A flat, greasy patch on a protein is easy to cover and hard to cover well. The site here mixes leucines, a methionine and prolines with exposed backbone, and charged residues of both signs sit around them. A binder has to bury oily side chains against the first group without leaving the charges and backbone polar groups unsatisfied. The target is a Rieske (2Fe-2S) protein from an unclassified Methylobacterium, a member of a family that holds an iron-sulfur cluster using cysteines and histidines. Every structure and every verdict below was computed, and no experiment stands behind any of them.

Target sequence: MMASTEVLLGFIDQIPVGEGRTFRVADLEIAVFHTAEGAVYATQAFCPHRQGPLADGLLGGTTLMCPLHDRTFDLRSGCGTSHEQLGLATYPTRVSDGEIWLHPVPSPAREAAE

The starting binder is a small helical protein of 67 residues.

Starting design: PTIEEIVRRIFIKIFKEFRRTGDVQRFFDDLERELREALGDKAEEFMESPEGDRLMIRLFREEKRAR

Backbone model:
């Protein structure tokens, strides 16, 4: 009904570069990551394998490692990048004037492009 | 040393390299290798356990704060 479906999450500097933070958006929990390139990416908050809290994981470039296991994911596509086929739902985001805007409709994970 | 102490020591060493390299795949490969070398079959058993899960979350949180 509304012309815009984006939700304001807050200022990008709330998330240190190379780290992630969990946000609650309505009934959803979403992990948002601030990369060294200055971009942000949003995913489901918990790893699909064992429900690891992804915001606590390891971020290198756009690759995210779940803290519970050595599962890795590409933040851009949500695709698994280790030997697993499991992926992450992602949420489209953008940064404008230092503020993070989120579309709260998840995109399903995609297979890695090979 | 306990399994937890061994895992913590290896994690800290490899995380220091990660701070330098930013290479997540290398972190993953090195951690798996060194845990298997130190713990043998117990590495997989521990890392699949609830105790292993809790330790890994704690270590990630601690090392990020340590900077």
């Amino acid at each position: 009904m509304m012309a815009s479906t984006e939700v304001l999450l807050g200022f990008i500097d709330q998330i240190p570069v190379g780290e992630g933070r969990t946000f609650r958006v309505a009934d959803l929990e979403i992990a948002v990551f601030h990369t060294a390139e200055g971009a942000v990416y949003a995913t489901q908050a918990f790893c699909p394998h064992r429900q690891g809290p992804l915001a606590d994981g390891l971020l290198g470039g756009t690759t995210l490692m779940c803290p519970l296991h050595d599962r890795t994911f590409d933040l851009r596509s949500g695709c698994g990048t280790s030997h697993e086929q499991l992926g992450l739902a992602t949420y489209p985001t953008r940064v404008s004037d230092g503020e993070i805007w989120l579309h709260p409709v998840p995109s399903p994970a995609r297979e890695a492009a090979e | 040393p306990t399994i937890e102490e061994i895992v913590r020591r290896i994690f800290i060493k490899i995380f220091k390299e990660f701070r330098r390299t930013g290479d997540v795949q290398r972190f993953f490969d090195d951690l798996e290798r060194e845990l298997r070398e130190a713990l043998g079959d117990k590495a997989e058993e521990f890392m699949e356990s609830p105790e292993g899960d809790r330790l890994m979350i704690r270590l990630f949180r601690e090392e990020k704060r340590a900077r």

In its modelled complex, Phe15 and Phe18 on the binder's first helix lay against the target's Leu58. Val24, Phe27 and Phe28 on the second helix covered Met65, with Phe27 also reaching Leu58. On the fourth helix, Ile57 and Phe60 covered the prolines Pro53 and Pro67 along with Leu58 and Leu68, while Asp53 and Arg61 formed salt bridges with the target's Arg50 and Asp56. Mutations were then tried one at a time, each on the best design so far.

The first mutation, Gly22Glu, was evaluated for its effect on binding to the target, and the predicted call was favorable. Residue 22 sits in the loop just before the binder's second helix. Glycine there only grazed the target's Gly60, and so did the glutamate that replaced it. The visible gains were at other binder residues: Val24 now packed against Leu59, Phe28 against Thr72 and Phe60 against Met65. Those contacts may account for part of the improvement, but they don't show how the glutamate would have produced them. Glu22 was carried forward.

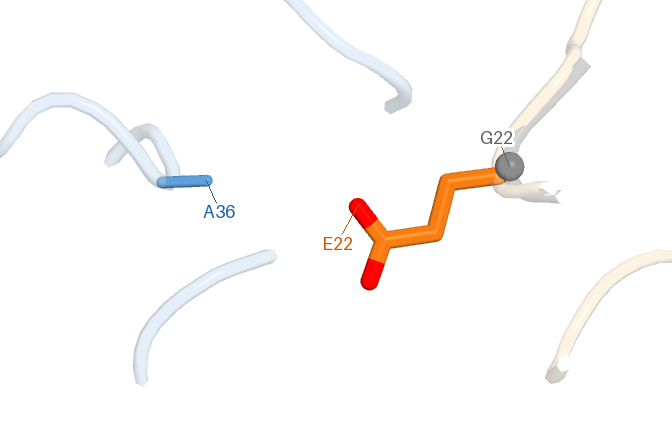
Close-up of Gly22Glu, with the old side chain in gray, the new one in orange and the target's Ala36 in blue. The close-ups each come from a single predicted structure, whose polar contacts are dashed; some don't hold up in repeat predictions, and the text doesn't count them.

Should Arg61Lys be made, the prediction was that recognition of the target would deteriorate. Residue 61 is on the binder's fourth helix, beside the target's Asp56. The arginine both packed against that aspartate and formed a salt bridge with it. The lysine kept the packing but lost the salt bridge. Both side chains are positively charged, so charge alone was evidently not enough; the likely cost was the lost ionic contact. Arg61 stayed.

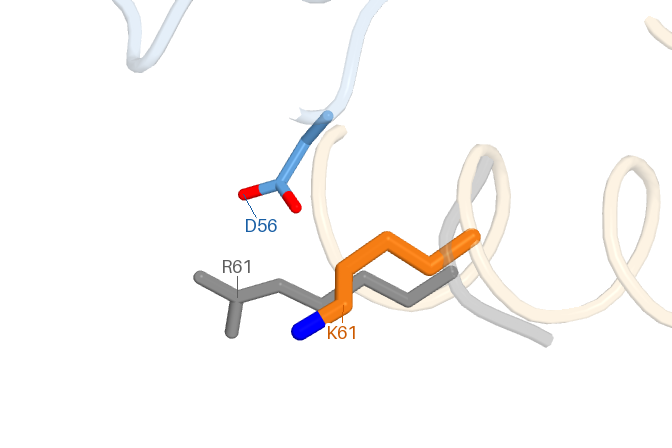
Close-up of Arg61Lys beside the target's Asp56.

For the Phe60Val variant, predicted affinity for the target relative to the best design so far stayed level. Residue 60 is also on the fourth helix, where the phenylalanine packed on the target's Leu58, Met65 and Pro67. Valine is much smaller and made only light contact with those residues and with neighboring Asp56 and Gly57. Elsewhere, the binder's Leu31 picked up packing on His69, and Lys64 on Leu58. A plausible reading is that these gains offset the thinner contact at position 60. The mutation was not carried forward.

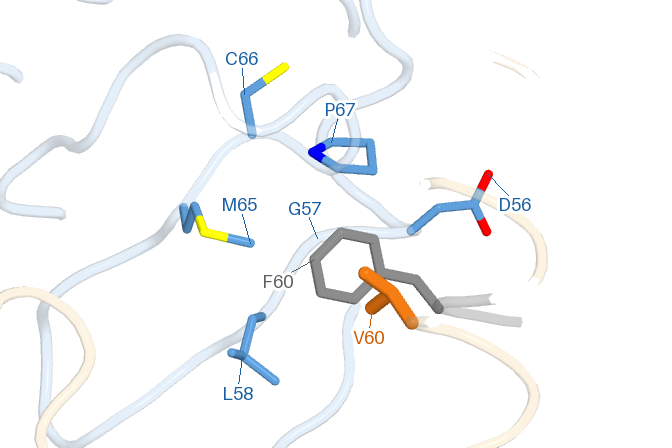
Close-up of Phe60Val with the target's Asp56, Gly57, Leu58, Met65, Cys66 and Pro67.

The Ile57Val variant looked like a worse binder than the best design so far, according to the prediction. Ile57 sits one helical turn before Phe60 and packed on the target's Pro53, Pro67 and Leu68. Valine, a slightly shorter hydrophobic side chain, held on to both prolines but exchanged Leu68 for Asp56. Val24 also lost its packing on Gly60, and Phe28 its packing on Thr72. The probable problem was size: the smaller side chain gave up an oily neighbor and gained a charged one. Ile57 stayed.

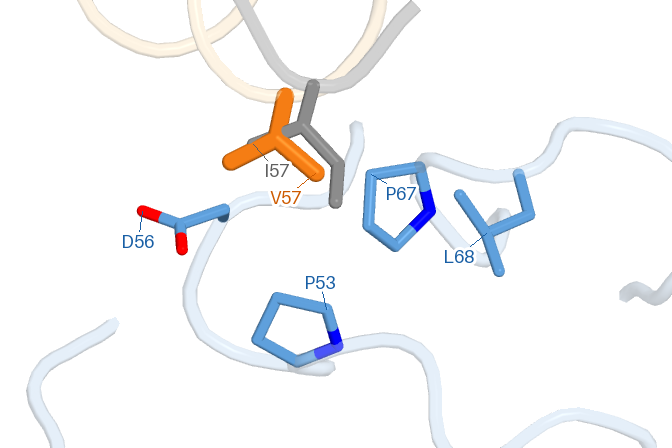
Close-up of Ile57Val with the target's Pro53, Asp56, Pro67 and Leu68.

Bottom line on Gln25Val: poorer predicted binding. Residue 25 is on the binder's second helix, at the edge of the interface, where the glutamine lightly touched the target's Thr72. Valine made no lasting contact with the target at all, and Phe28 lost its packing on Asp70. Thr72 is polar, so a hydrophobic side chain was probably a poorer neighbor for it than glutamine. The original contact was slight, though, so this explanation is tentative. Gln25 stayed.

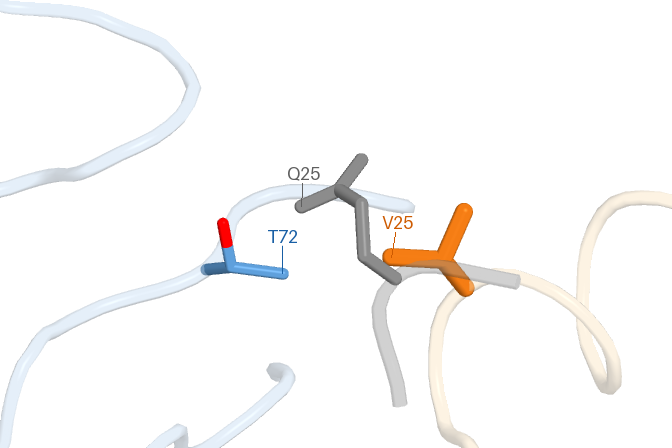
Close-up of Gln25Val near the target's Thr72.

Lys64Leu was evaluated next for its effect on binding to the target, and the predicted call was unfavorable. Lys64 lies near the end of the fourth helix, and its side chain hydrogen-bonded to the target's backbone at Asp56 and Gly57. Leucine cannot make such bonds, and it packed against Asp56 instead. Val24 also lost Gly60, and Phe60 lost Met65. The likely fault was placing an oily side chain where the target offered polar backbone and a negative charge. Lys64 stayed.

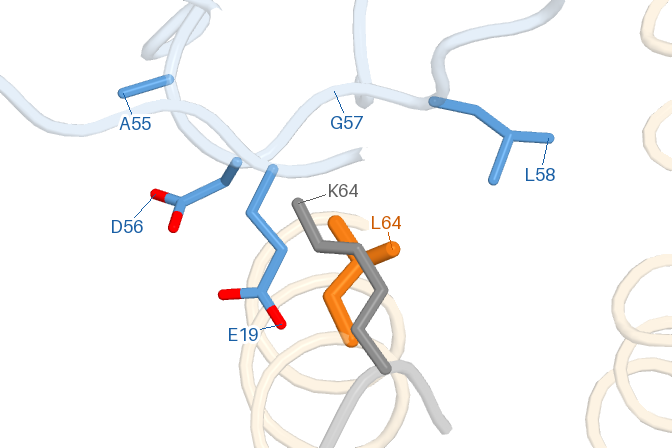
Close-up of Lys64Leu with the target's Glu19, Ala55, Asp56, Gly57 and Leu58.

Should Phe60Tyr be made, recognition of the target was expected to deteriorate. This was a second substitution at position 60, and it kept the aromatic ring while adding a hydroxyl group. Tyrosine still packed on Leu58 and Pro67 but no longer on Met65. Ile57 gained contact with Asp56, while Val24 lost Gly60 and Phe28 lost Thr72. The hydroxyl showed no hydrogen bond to the target, so the added polarity probably brought a cost with no return in this hydrophobic spot. Phe60 stayed.

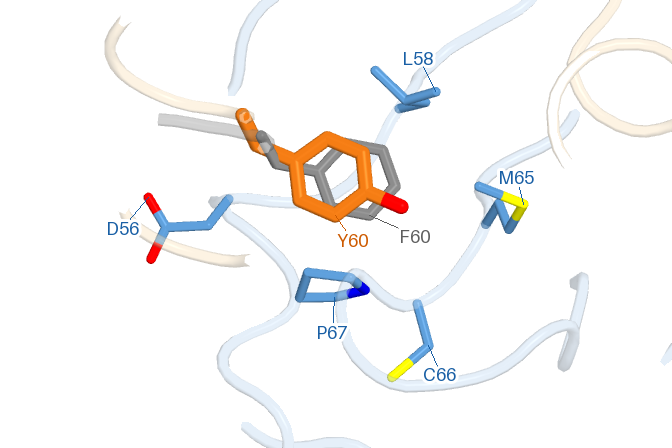
Close-up of Phe60Tyr with the target's Asp56, Leu58, Met65, Cys66 and Pro67.

For the Phe27Leu variant, predicted affinity for the target relative to the best design so far fell, and by a large margin. Phe27, in the middle of the second helix, packed on Leu58 and Met65. In the new model the binder shifted on the target, and Leu27 had no lasting contact with it. Ile14 moved onto Met65, and Phe18 onto Leu59 and Gly60, but Val24 lost Leu58, Leu59 and Gly60. The displaced second helix fits the poor result, although the contacts don't reveal why leucine, itself hydrophobic, should have triggered the shift. Phe27 stayed.

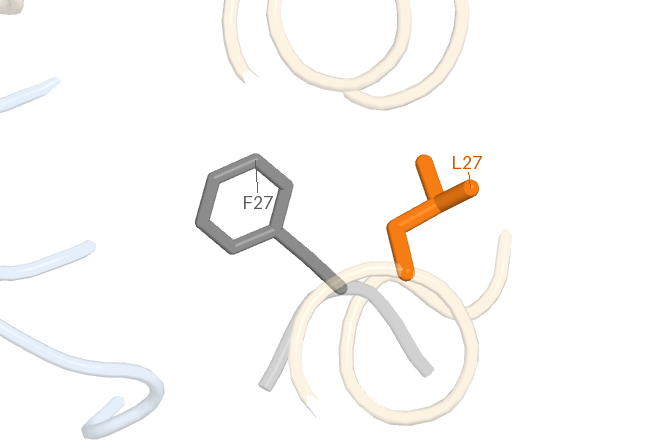
Close-up of Phe27Leu, with the old binder laid onto the new pose and no target residue close enough to be drawn.

The Phe18Gly variant looked like a worse binder than the best design so far, again by prediction. Phe18 is on the first helix and packed on the target's Leu58. Glycine has no side chain to replace it, and no lasting contact remained at that position. The pose shifted here as well: Phe15 lost Leu58, Val24 lost Leu59 and Phe28 lost Thr72. The simplest inference is that removing a large hydrophobic group left Leu58 poorly covered. Phe18 stayed.

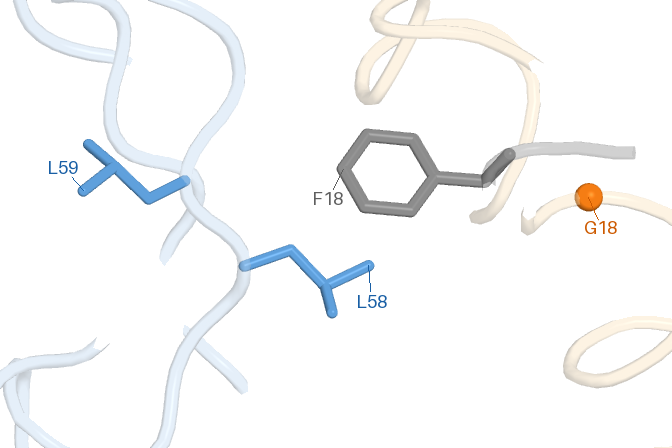
Close-up of Phe18Gly with the target's Leu58 and Leu59.

Bottom line on Asp53Tyr: poorer predicted binding. Asp53, near the start of the fourth helix, formed a salt bridge with the target's Arg50 and also packed on Leu68. Tyrosine kept the packing on Leu68 but could not keep the salt bridge. Val24 lost Gly60 and Phe28 lost Thr72 as well. The loss of a negative charge facing a positive one is the most likely reason for the decline. Asp53 stayed.

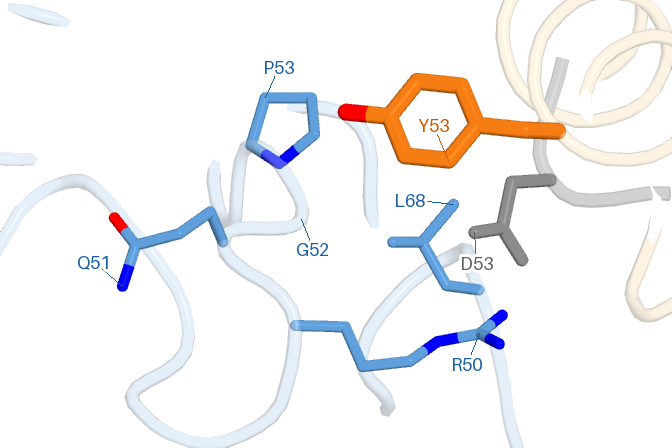
Close-up of Asp53Tyr with the target's Arg50, Gln51, Gly52, Pro53 and Leu68.

Phe27Val, a second substitution at position 27, was evaluated for its effect on binding to the target, and the predicted call was neutral. Although valine is smaller than either phenylalanine or leucine, it kept the packing on both Leu58 and Met65, and Phe60 gained contact with Gly57. Preserved contact with the two hydrophobic target residues probably explains the level result. It also means that size alone cannot explain what happened with leucine at this position. The mutation was not carried forward.

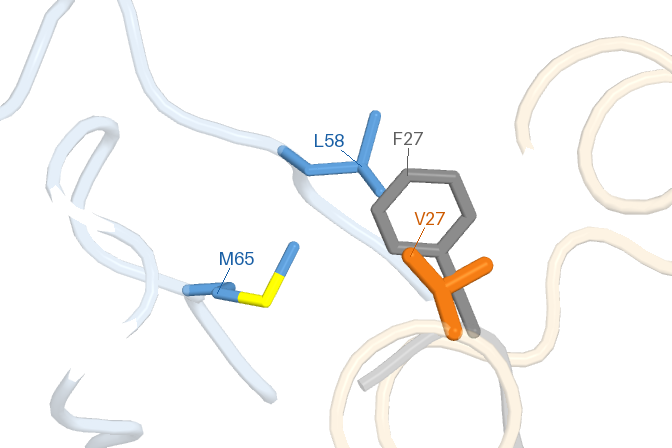
Close-up of Phe27Val with the target's Leu58 and Met65.

Should Asp53His be made, recognition of the target was predicted to deteriorate, and severely. This mutation returned to the position facing Arg50, where the aspartate made its salt bridge and packed on Leu68. With histidine, the prediction did not settle on a trustworthy arrangement of the two proteins, so there were no new contacts to compare. Histidine lacks aspartate's negative charge, which probably contributed, but that does not explain why it fared so much worse than tyrosine. Asp53 stayed.

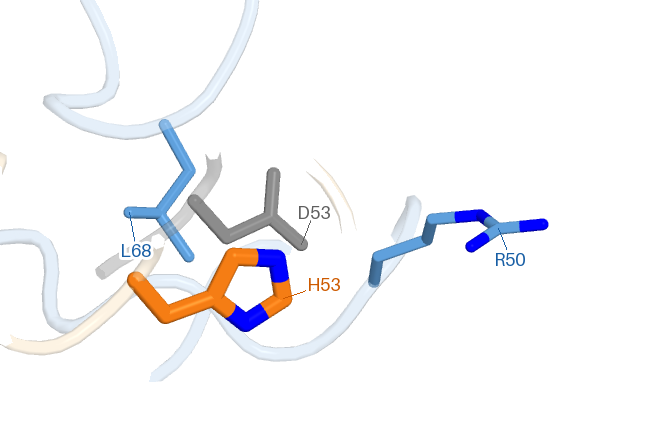
Close-up of Asp53His with the target's Arg50 and Leu68.

For the Phe15Met variant, predicted affinity for the target relative to the best design so far rose. Residue 15 is on the first helix, where the phenylalanine packed on Leu58. Methionine, also hydrophobic but not aromatic, packed on the same leucine. Around it, Leu31 gained His69 and Lys64 gained Glu19, while Phe60 lost Met65. Keeping Leu58 covered while adding contacts elsewhere, one of them between opposite charges, may explain the gain. Met15 joined Glu22 in the best design so far.

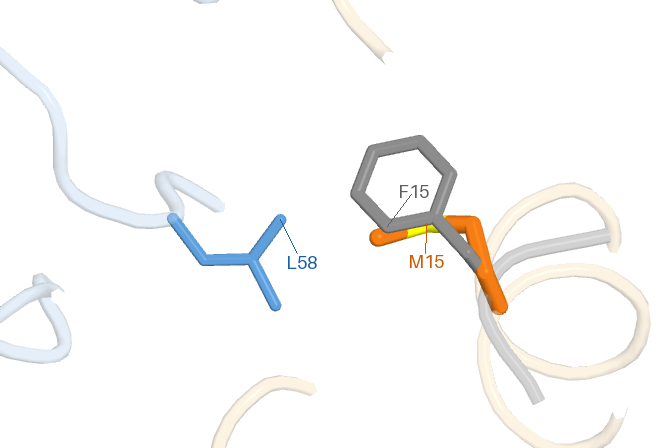
Close-up of Phe15Met with the target's Leu58.

The Phe60Leu variant looked like a better binder than the best design so far, by the same kind of prediction. It was a third substitution at position 60, now made alongside Glu22 and Met15. Phenylalanine packed on Leu58 and Pro67 in this background, and leucine packed on the same two residues. The contacts therefore don't explain the improvement. At most, they suggest that a non-aromatic hydrophobic side chain can do the job here. Leu60 was carried forward with Glu22 and Met15.

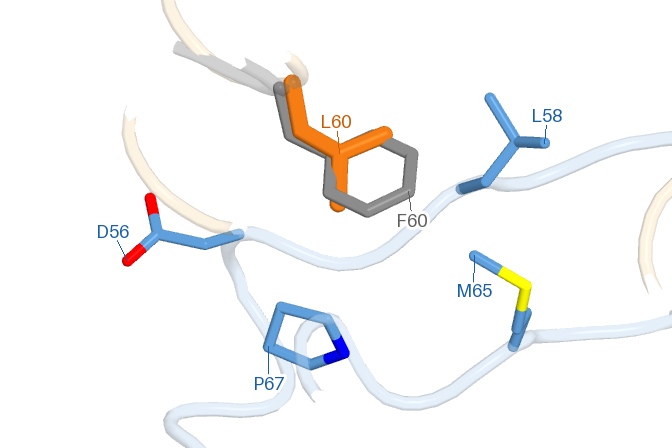
Close-up of Phe60Leu with the target's Asp56, Leu58, Met65 and Pro67.

Bottom line on Phe28Asn: poorer predicted binding. Phe28, on the second helix, packed on a broad stretch of the target comprising Met65, His69, Asp70, Arg71, Thr72 and Ser82, and its backbone hydrogen-bonded to His69. Asparagine packed only on Met65, Asp70 and Thr72. Its side chain did gain a hydrogen bond to the backbone of Asp70, but the backbone bond to His69 was gone, and Val24 lost Leu58. One new polar contact probably could not repay the loss of so much buried surface. Phe28 stayed.

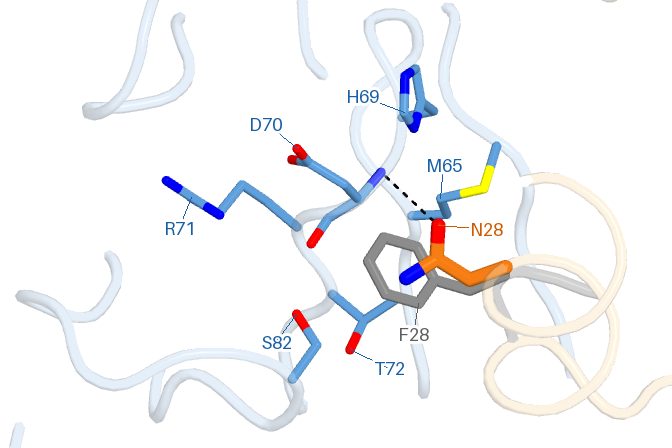
Close-up of Phe28Asn with the target's Met65, His69, Asp70, Arg71, Thr72 and Ser82.

Phe18Tyr was evaluated for its effect on binding to the target, and the predicted call was unfavorable. Tyrosine kept the packing on Leu58, and its side chain added a hydrogen bond to the backbone of Leu59. Glu48, on the third helix, also gained a backbone hydrogen bond to Arg50. On contacts alone this looked like a gain, so they don't explain the verdict. One possibility is that placing a polar hydroxyl beside a hydrophobic patch cost more than the new bond returned. Phe18 stayed.

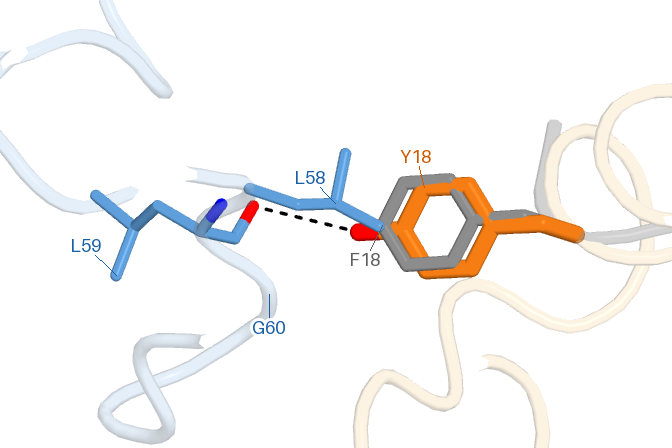
Close-up of Phe18Tyr with the target's Leu58, Leu59 and Gly60.

The overall best was therefore the design carrying Phe15Met + Gly22Glu + Phe60Leu, predicted to bind far better than the starting design.

Final design: PTIEEIVRRIFIKIMKEFRRTEDVQRFFDDLERELREALGDKAEEFMESPEGDRLMIRLLREEKRAR

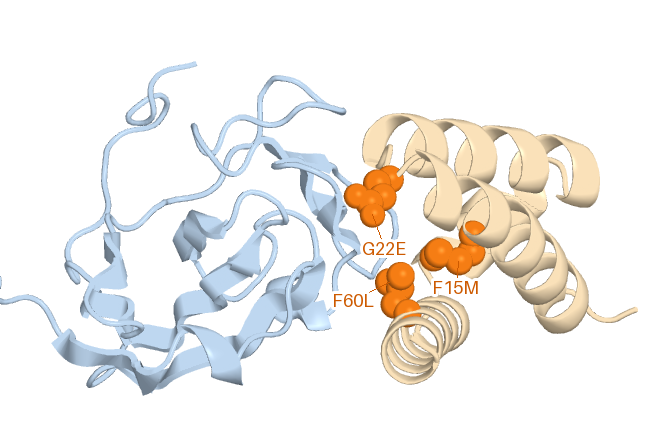
The whole final complex, with the target in pale blue, the binder in pale orange and the side chains that differ from the start shown as orange spheres.

What the predictions favor for this target is a hydrophobic core with well-placed charges around it. The core sits over the target's Leu58, Met65, Pro67 and Leu68. Position 18 favored phenylalanine over both glycine and tyrosine, and position 57 favored isoleucine over the shorter valine. Position 28 favored a broad aromatic side chain over a small polar one. Position 15 did better with methionine than with phenylalanine.

Position 60 favored a hydrophobic side chain without a hydroxyl: leucine improved the prediction, valine left it level and tyrosine hurt it. The leucine was tried only after Met15 was in place, so part of its advantage may depend on that background. Position 27 needs contact with Leu58 and Met65, but it tolerated valine and not leucine, so side-chain size is an unreliable guide there.

Around the core, the chemistry is more specific. An aspartate at position 53 suits the target's Arg50, an arginine at 61 suits Asp56 better than lysine does, and a lysine at 64 can reach the exposed backbone near Asp56. Glutamine at 25 was preferred to valine, and in the final model its side chain hydrogen-bonds to Thr72. Glutamate at 22 helped for reasons the contacts leave open.

The changes to avoid are those that remove the charged partners of Arg50 and Asp56, put an oily side chain where Lys64 meets the backbone, or add a hydroxyl at positions 18 and 60. An extra hydrogen bond is not automatically a gain: at positions 18 and 28, the predictions favored the original phenylalanine even though its replacement formed a new one.